Student: The target is large ribosomal subunit protein bL21 from Candidatus Woykebacteria: MKYAVIRTGGKQYKVMEGQTLVIEKVDVEKEKPIEFDQVLLLVEDDKAKIGQPILEAKVKAKVIDHIKGEKIDVFKYKAKTGYHRKIGHRQNLTKVQIEKIG

The starting nanobody, numbered sequentially, is: QVQLVESGGGLVQAGGSLRLSCTASGYTLRDALVAWYRQAPGKERELVAAITSSGRTIYADSVKGRFTISRDNTKNTVSLQMDSLKPEDTAVYYCNALEDDAEYDGSLEFWGQGTQVTVSS

This is the structural model for those sequences.
């Protein structure tokens, strides 16, 4: 199993090739490619690499859509995570398709 | 409500040891990639060590051989044993938990509030 940890928009994400991922909004048009340069960790089957501070590897993706986040579901978060804030506005997010790691 | 709480920081002489612990409440660390980051004054937060859900450990070169990350799923805790400490290890150390969430974001991420480690010469 191959995955990477990337940093974008001040957050870290665990990503795998073929995955659809929702991240903090990026200013890239729908259907256009995007490349994530801040790769912090790469984990493959029986080896792993850590960035010092970042790896040379890049993660290529395509922007699928720009969306607004839903309000936090209190019951769902309490079952899984428990941390939340009730906010009267929705955050701007971007959906991407991860195409290639490394 | 999810909380990651770091403990074990403090002031120590160079060459000494500290053991940091990160304990989660409202969230089970078992399936998470858990990492320790540190941020020294005036520097960017950097990844120091990580442990996968399967128990594989990864270390930055600057701490290899001196730091050991471990997990105890029965206590819902990840620890960082820091030996042979140097003044350049002085930083706020943060626990980070990262897990896949296929339903909404693709990833769940939580941070602790950090614990200060100060290594005097």
């Amino acid at each position: 199993m191959k995955y990477a940890v990337i940093r974008t928009g001040g957050k870290q994400y665990k990503v795998m090739e073929g995955q659809t991922l929702v991240i903090e909004k990026v200013d890239v048009e729908k259907e256009k490619p995007i490349e994530f340069d801040q790769v912090l960790l790469l984990v493959e089957d029986d080896k792993a690499k850590i960035g010092q501070p970042i790896l040379e590897a890049k993660v290529k993706a395509k922007v699928i859509d720009h969306i607004k986040g839903e309000k936090i579901d209190v019951f769902k978060y309490k079952a899984k995570t428990g941390y939340h804030r009730k906010i009267g506005h929705r955050q701007n997010l971007t959906k991407v398709q991860i195409e290639k790691i490394g | 409500q999810v909380q990651l709480v770091e403990s074990g920081g403090g002031l120590v002489q160079a060459g000494g040891s500290l053991r940091l612990s990160c304990t989660a409440s409202g969230y089970t660390l078992r399936d998470a990639l858990v990492a320790w980051y540190r941020q020294a004054p005036g520097k960017e937060r950097e990844l120091v060590a990580a442990i996968t859900s399967s128990g594989r450990t990864i270390y930055a070169d600057s701490v290899k051989g001196r730091f050991t990350i471990s997990r105890d799923n029965t206590k819902n805790t990840v620890s960082l044993q820091m030996d042979s400490l140097k003044p350049e290890d002085t930083a706020v150390y943060y626990c980070n938990a990262l897990e896949d969430d296929a339903e909404y974001d693709g990833s769940l991420e939580f941070w602790g509030q950090g614990t200060q480690v100060t290594v005097s010469s």

Tutor: All structures and binding outcomes here are computed predictions, not experimental measurements.

Student: In the binder's CDR3, Leu98 packs against the target's Val5 and Lys14, while Glu99 has no steady partner. After L98I+E99D, does binding go down?

Tutor: Yes, it is predicted to, and the model cannot place the binder reliably. Isoleucine branches nearer the backbone and may fit less well, but the two changes cannot be separated. The start remains the working design.

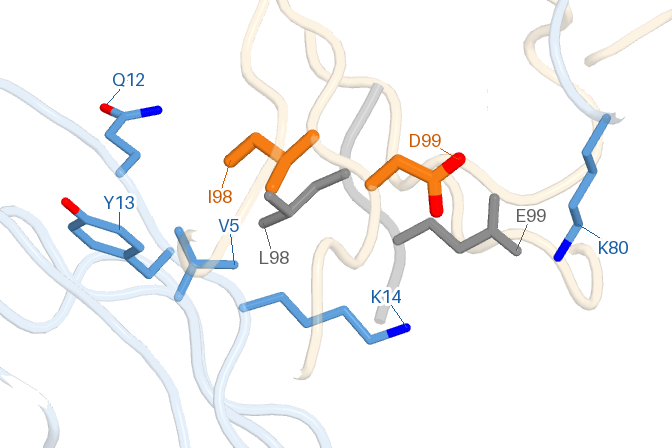
L98I+E99D near the target's Val5, Gln12, Tyr13 and Lys14, with old side chains gray, new ones orange and target residues blue. Here and below, any dashes link polar atoms that lie close in one sampled model; some don't hold up in repeat predictions, and the text doesn't count them.

Student: Leu33 in CDR1 rests on the target's Leu41. With L33W, is binding tightened or loosened?

Tutor: Greatly loosened, by the prediction, with no trustworthy pose. Tryptophan is also hydrophobic, but its double ring is probably too bulky here. Leu33 stays.

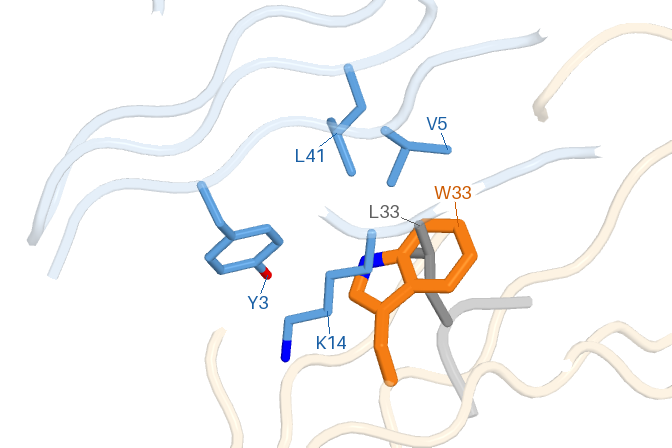
L33W beside the target's Tyr3, Val5 and Leu41.

Student: In CDR3, Asp100 packs and forms a salt bridge with the target's Lys14, and Asp105 makes a backbone-to-backbone hydrogen bond with the target's Val22. Your call on D100S+D105M: keep, cut or indifferent?

Tutor: Keep; predicted binding improves, making this the working design. Ser100 only grazes Lys14. Met105 retains the backbone bond and packs against the target's Thr20, Val22 and Lys95. That nonpolar contact may outweigh the lost salt bridge, though either change could be responsible.

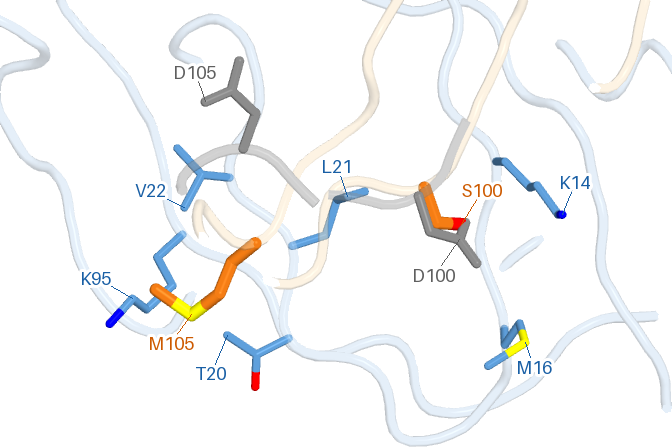
D100S+D105M with the target's Lys14, Thr20, Val22 and Lys95.

Student: Leu98 now touches the target's Val5, Gln12 and Lys14. Glu109, also in CDR3, packs on Gln12 and hydrogen-bonds to its backbone and side chain. Does L98I+E109F lower binding?

Tutor: Yes, predicted binding falls sharply, and no dependable pose emerges. Phenylalanine's ring cannot replace those hydrogen bonds, though isoleucine may share the blame. Neither change is kept.

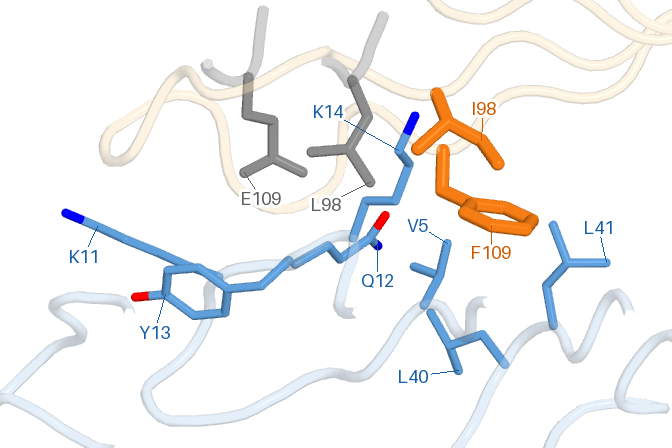
L98I+E109F near the target's Val5, Gln12 and Lys14.

Student: Ser107 in CDR3 lies against the target's Tyr13 and hydrogen-bonds to the backbone of its Lys14. Does S107E tighten or loosen things?

Tutor: It loosens modelled binding severely, leaving the placement uncertain. A nearby lysine might seem to invite glutamate, but serine's partner is the backbone, and a longer, charged side chain probably cannot sit so close. Serine stays.

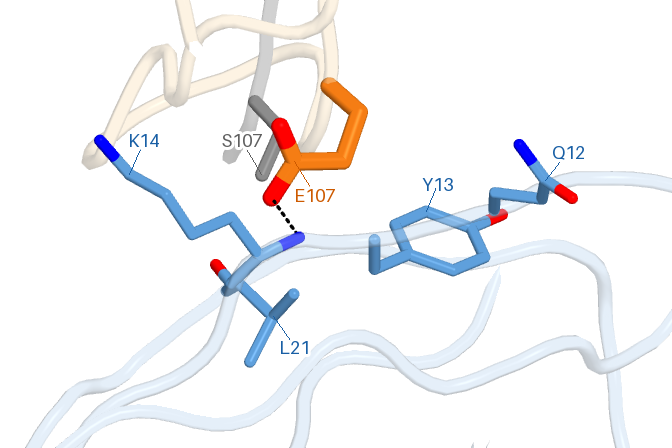
S107E beside the target's Tyr13 and Lys14.

Student: Glu109 still packs and hydrogen-bonds with the target's Gln12. Is E109D a keep, a cut or indifferent?

Tutor: Keep; computed binding improves, so it joins the working design. Asp109 makes the same kinds of contact, and the binder's Asn96 gains a hydrogen bond to Gln12. Holding the carboxylate one carbon closer may let these polar groups fit together better.

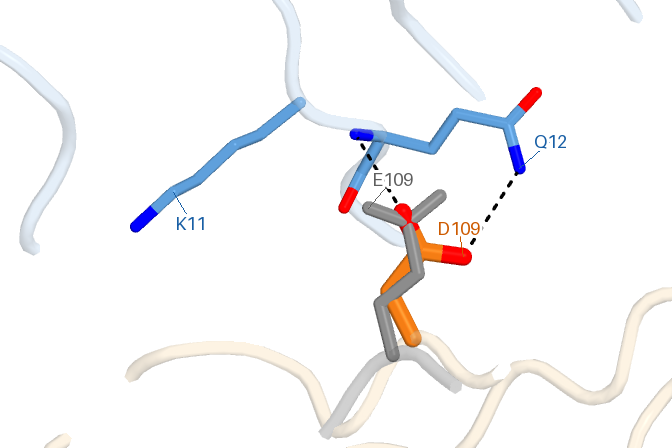
E109D with the target's Lys11 and Gln12.

Student: Tyr104 in CDR3 just brushes the target's Val22. After Y104R, does binding drop?

Tutor: No, it is predicted to rise, and the change is carried forward. Arg104 forms a salt bridge with the target's Glu70. The tyrosine offered little contact, so trading it for a long, positive side chain that reaches an acid plausibly explains the gain.

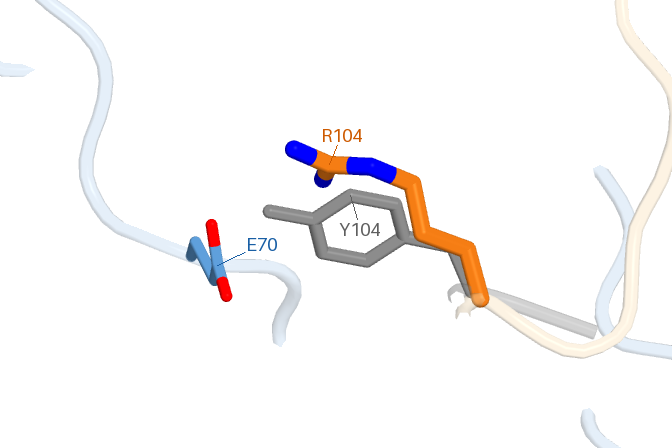
Y104R and the target's Glu70.

Student: Asn96 in CDR3 has that hydrogen bond to the target's Gln12. Tighter or looser with N96R?

Tutor: Much looser, according to the model, which finds no convincing pose. Arginine can donate hydrogen bonds too, but it likely crowds Gln12 and brings an awkward charge. Asn96 remains.

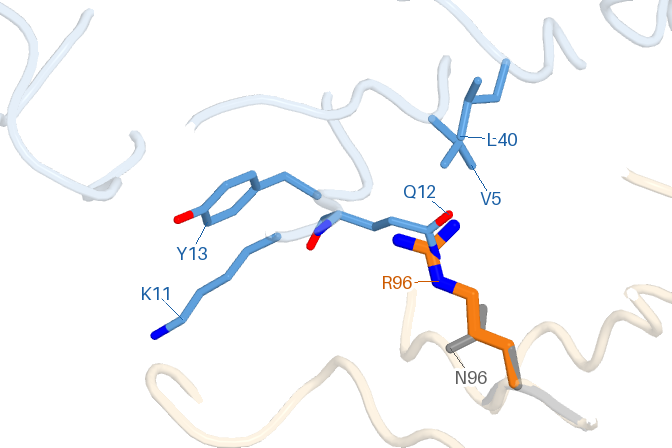
N96R overlaid on the working design's pose, near the target's Lys11, Gln12 and Leu40.

Student: The binder's Leu98 now packs against the target's Val5, Gln12, Tyr13 and Lys14. What is your call on L98R?

Tutor: Cut; predicted binding is far worse, and the docking is unreliable. Leucine covers a hydrophobic valine and the nonpolar parts of its neighbours. Arginine would presumably bury a positive charge there, close to Lys14.

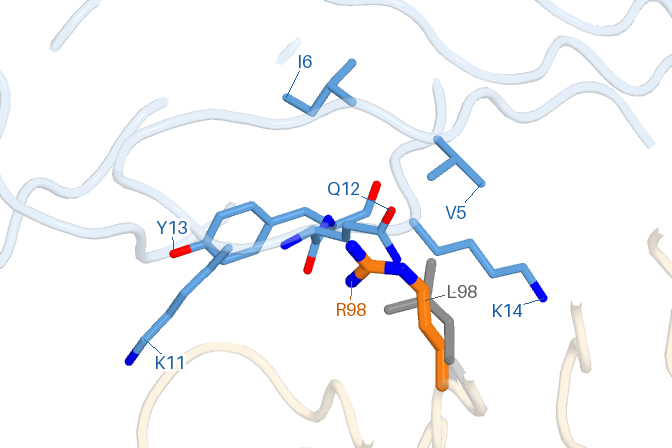
L98R overlaid on the working design's pose, by the target's Val5, Gln12, Tyr13 and Lys14.

Student: Thr52 in CDR2 hardly reaches the target's Tyr3, and Leu98 has the same partners. Does binding go down with T52K+L98R?

Tutor: Yes, steeply in the prediction, again without a credible pose, so both are dropped. L98R does that by itself, so this shows only that Lys52 fails to rescue it.

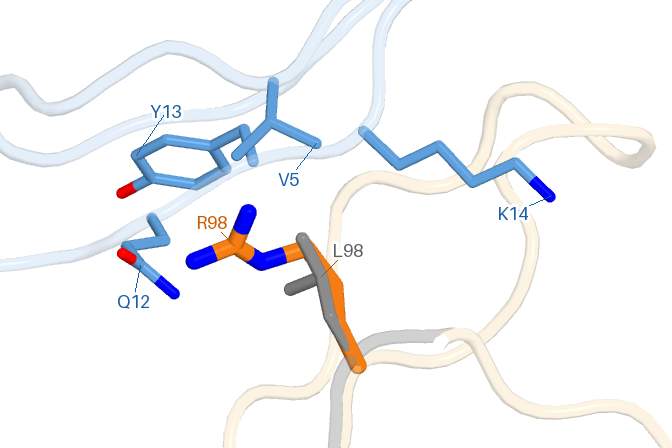
L98R from T52K+L98R, overlaid on the working design's pose near the target's Val5 and Lys14.

Student: The binder's Leu98 and Ser107 both touch the target's Tyr13 and Lys14. Is binding tightened or loosened by L98I+S107K?

Tutor: Heavily loosened, the model suggests, with no settled placement, and neither is kept. Lysine, like glutamate, may be too long for position 107. Every variant containing L98I also fares worse, but that change never appears alone.

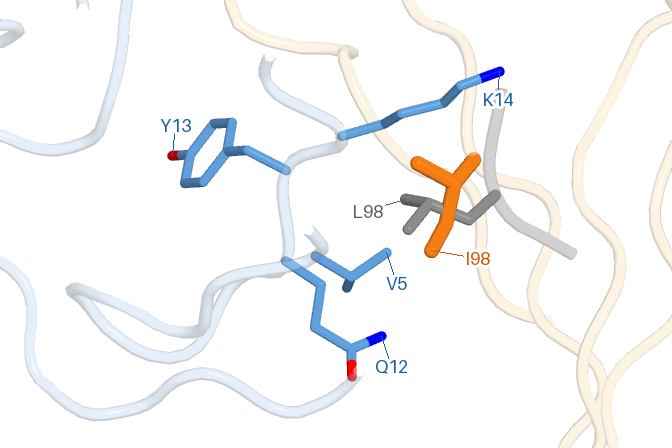
L98I from L98I+S107K, with the target's Val5, Tyr13 and Lys14.

Student: Leu33 packs on the target's Leu41, and Gly106 in CDR3 skims the target's Leu21 and Val22. Keep or cut L33T+G106W, or does it matter?

Tutor: Cut; expected binding is much weaker, and the pose is unresolved. Threonine offers less hydrophobic surface, while tryptophan adds bulk where the loop may need glycine's smallness or flexibility. Either could be the cause.

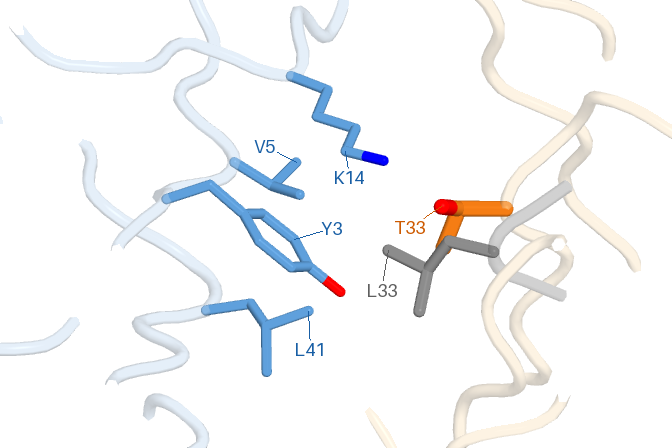
L33T from L33T+G106W, near the target's Val5 and Leu41.

Student: The binder's Thr52 and Ser100 make only glancing contact, with the target's Tyr3 and Lys14 respectively. Does T52R+S100T reduce binding?

Tutor: Yes, drastically in the model, which yields no reliable pose, so both are discarded. Such faint contacts do not explain the loss, and I cannot assign it to either change.

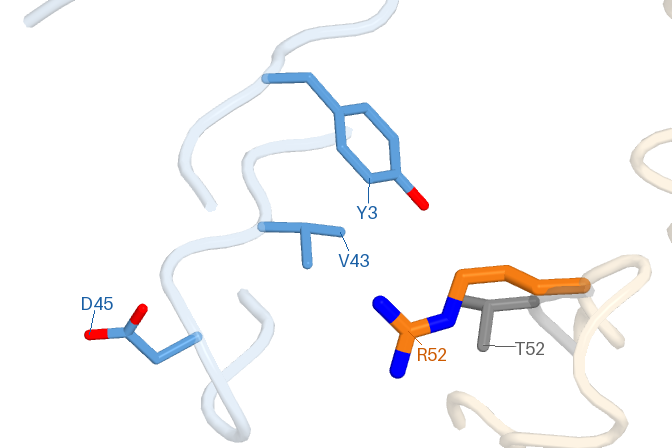
T52R from T52R+S100T, near the target's Tyr3, Val43 and Asp45.

Student: Back at the binder's Leu98, against the target's Val5 and Gln12 through Lys14, does L98W tighten or loosen binding?

Tutor: It is predicted to loosen it greatly, with no clear docking. Tryptophan adds no charge, so together with arginine it suggests that size and shape matter here, beyond being hydrophobic. Leucine stays.

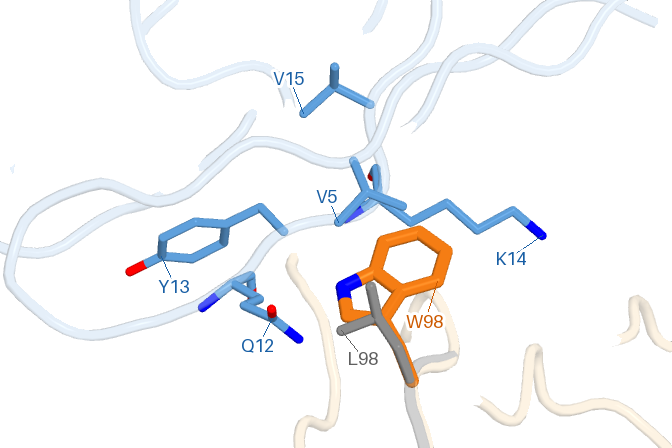
L98W overlaid on the working design's pose, among the target's Val5, Gln12, Tyr13 and Lys14.

Student: The binder's Asp109 packs on the target's Gln12 and hydrogen-bonds to its backbone. How do you call D109S?

Tutor: Cut; computed binding is far weaker. Ser109 scarcely touches Gln12, probably being too short to replace the carboxylate. The binder's Leu47 and Trp111 gain packing on the target's Leu41 and Gln12 respectively, but that does not make up the loss.

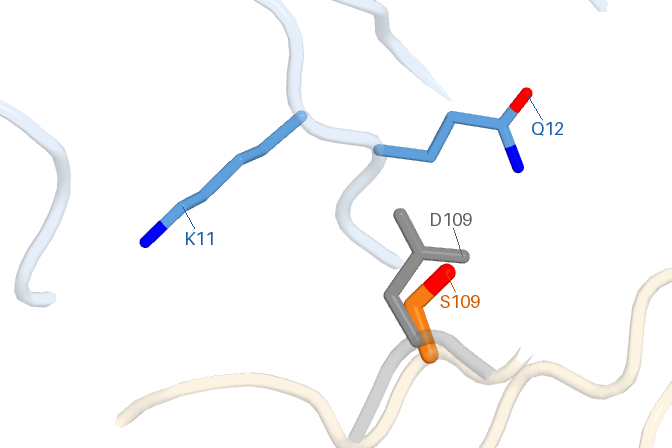
D109S beside the target's Lys11 and Gln12.

Student: In CDR2, Arg56 hydrogen-bonds to the backbone of the target's Glu44, Asp45 and Lys47, while Thr57 has no lasting contact. After R56L+T57P, does binding fall?

Tutor: No, the prediction has it rising, and both enter the working design. Leu56 gives up those bonds and packs against the target's Asp46 and Lys47. Pro57 has no steady partner either, but may stiffen the binder's backbone. Exposed hydrogen bonds compete with water and may be cheap to lose, though which change helps is unresolved.

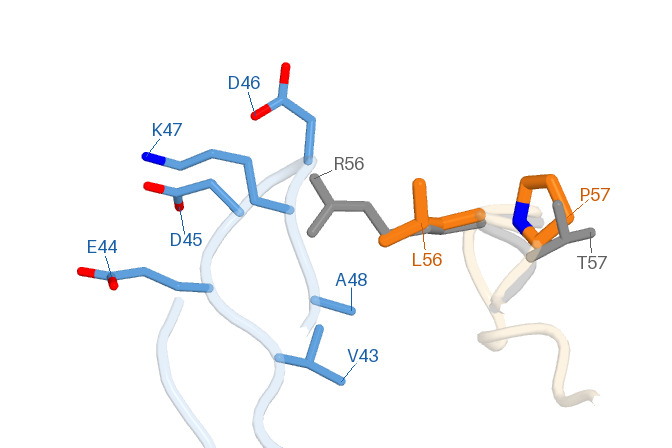
R56L+T57P beside the target's Glu44, Asp45, Asp46 and Lys47.

Student: Asp109 in the binder bonds to both the backbone and side chain of the target's Gln12. Is D109G tighter or looser?

Tutor: Far looser, as modelled, so aspartate stays. Gly109 has no steady contact, and the binder's Tyr37 and Asn96 lose their hydrogen bonds to Gln12. A backbone bond between the binder's Asp61 and the target's Gln52 goes too, while one appears between the binder's Gly106 and the target's Gln19. The carboxylate seems to organize a wider network.

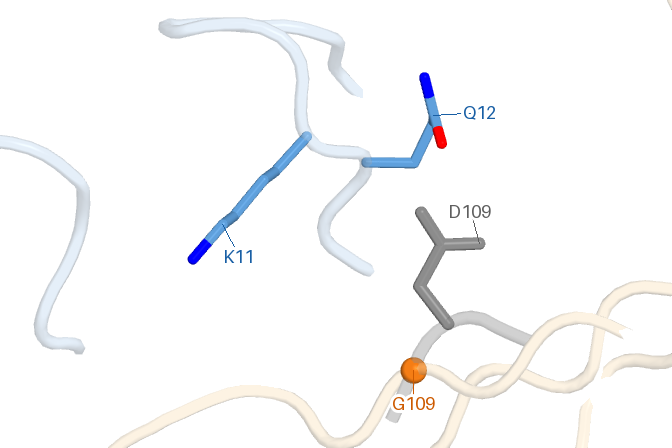
D109G with the target's Lys11 and Gln12.

Student: The binder's Met105 packs on the target's Thr20 and Val22, with a backbone bond to Val22, and Asp109 holds the target's Gln12. Keep, cut or indifferent for M105D+D109E?

Tutor: Cut; predicted binding worsens. Asp105 keeps the backbone bond and Thr20 packing, and adds a hydrogen bond to Thr20 and a salt bridge to the target's Lys95, but no longer packs on Val22. Glu109 still holds Gln12, yet the binder's Asn96 loses its bond there, and Asp61 its backbone bond with the target's Gln52. This fits the earlier preference for Asp109, so methionine's own contribution remains uncertain.

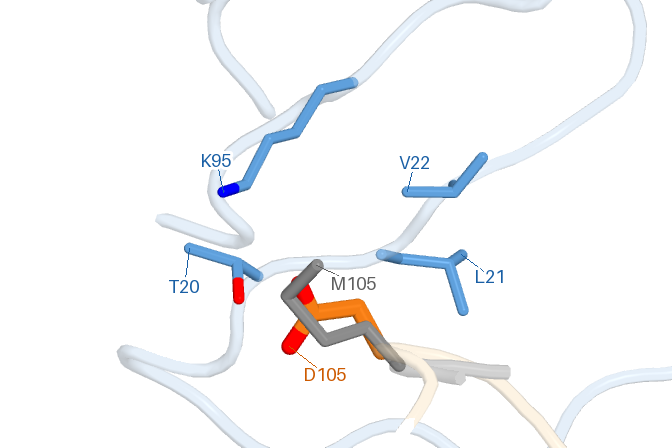
M105D from M105D+D109E, with the target's Thr20, Val22 and Lys95.

Student: Which design comes out best overall?

Tutor: The one carrying R56L+T57P+D100S+Y104R+D105M+E109D. It is predicted to bind far better than the start, with a confidently modelled interface: QVQLVESGGGLVQAGGSLRLSCTASGYTLRDALVAWYRQAPGKERELVAAITSSGLPIYADSVKGRFTISRDNTKNTVSLQMDSLKPEDTAVYYCNALESDAERMGSLDFWGQGTQVTVSS

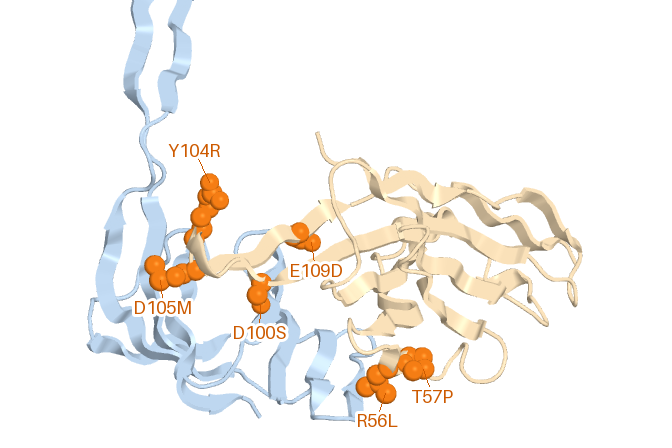
The final complex, with the target pale blue, the binder pale orange and side chains that differ from the start as orange spheres.

Student: So what does this target want from a binder?

Tutor: The predictions favor close-fitting side chains along the target's strand from Gln12 to Lys14. Gln12 takes hydrogen bonds from the binder's Tyr37, Asn96 and Asp109. At 109, a short acid does best, glutamate less well, and serine or glycine poorly. Beside these, the models favor leucine at 98, covering the target's Val5, and a small serine at 107, bonding to the Lys14 backbone.

Hydrophobic contact extends the site. The binder's Leu33 meets the target's Leu41, while its Leu47 and Ile58, neither of them varied, meet Ile50, and its Asp61 bonds to Gln52. At the edges, the best design has Met105 on the target's Thr20 and Val22 and Leu56 on Asp46 and Lys47, though each arrives with a second change. Arginine is favored at 104, but its salt bridge to the target's Glu70 is not among the final model's steady contacts.

The predictions argue against tryptophan at binder positions 33 or 98, long charged side chains at 96, 98 or 107, and removing the acid at 109. They also caution against prizing every polar contact, since improved variants give up both a salt bridge and hydrogen bonds.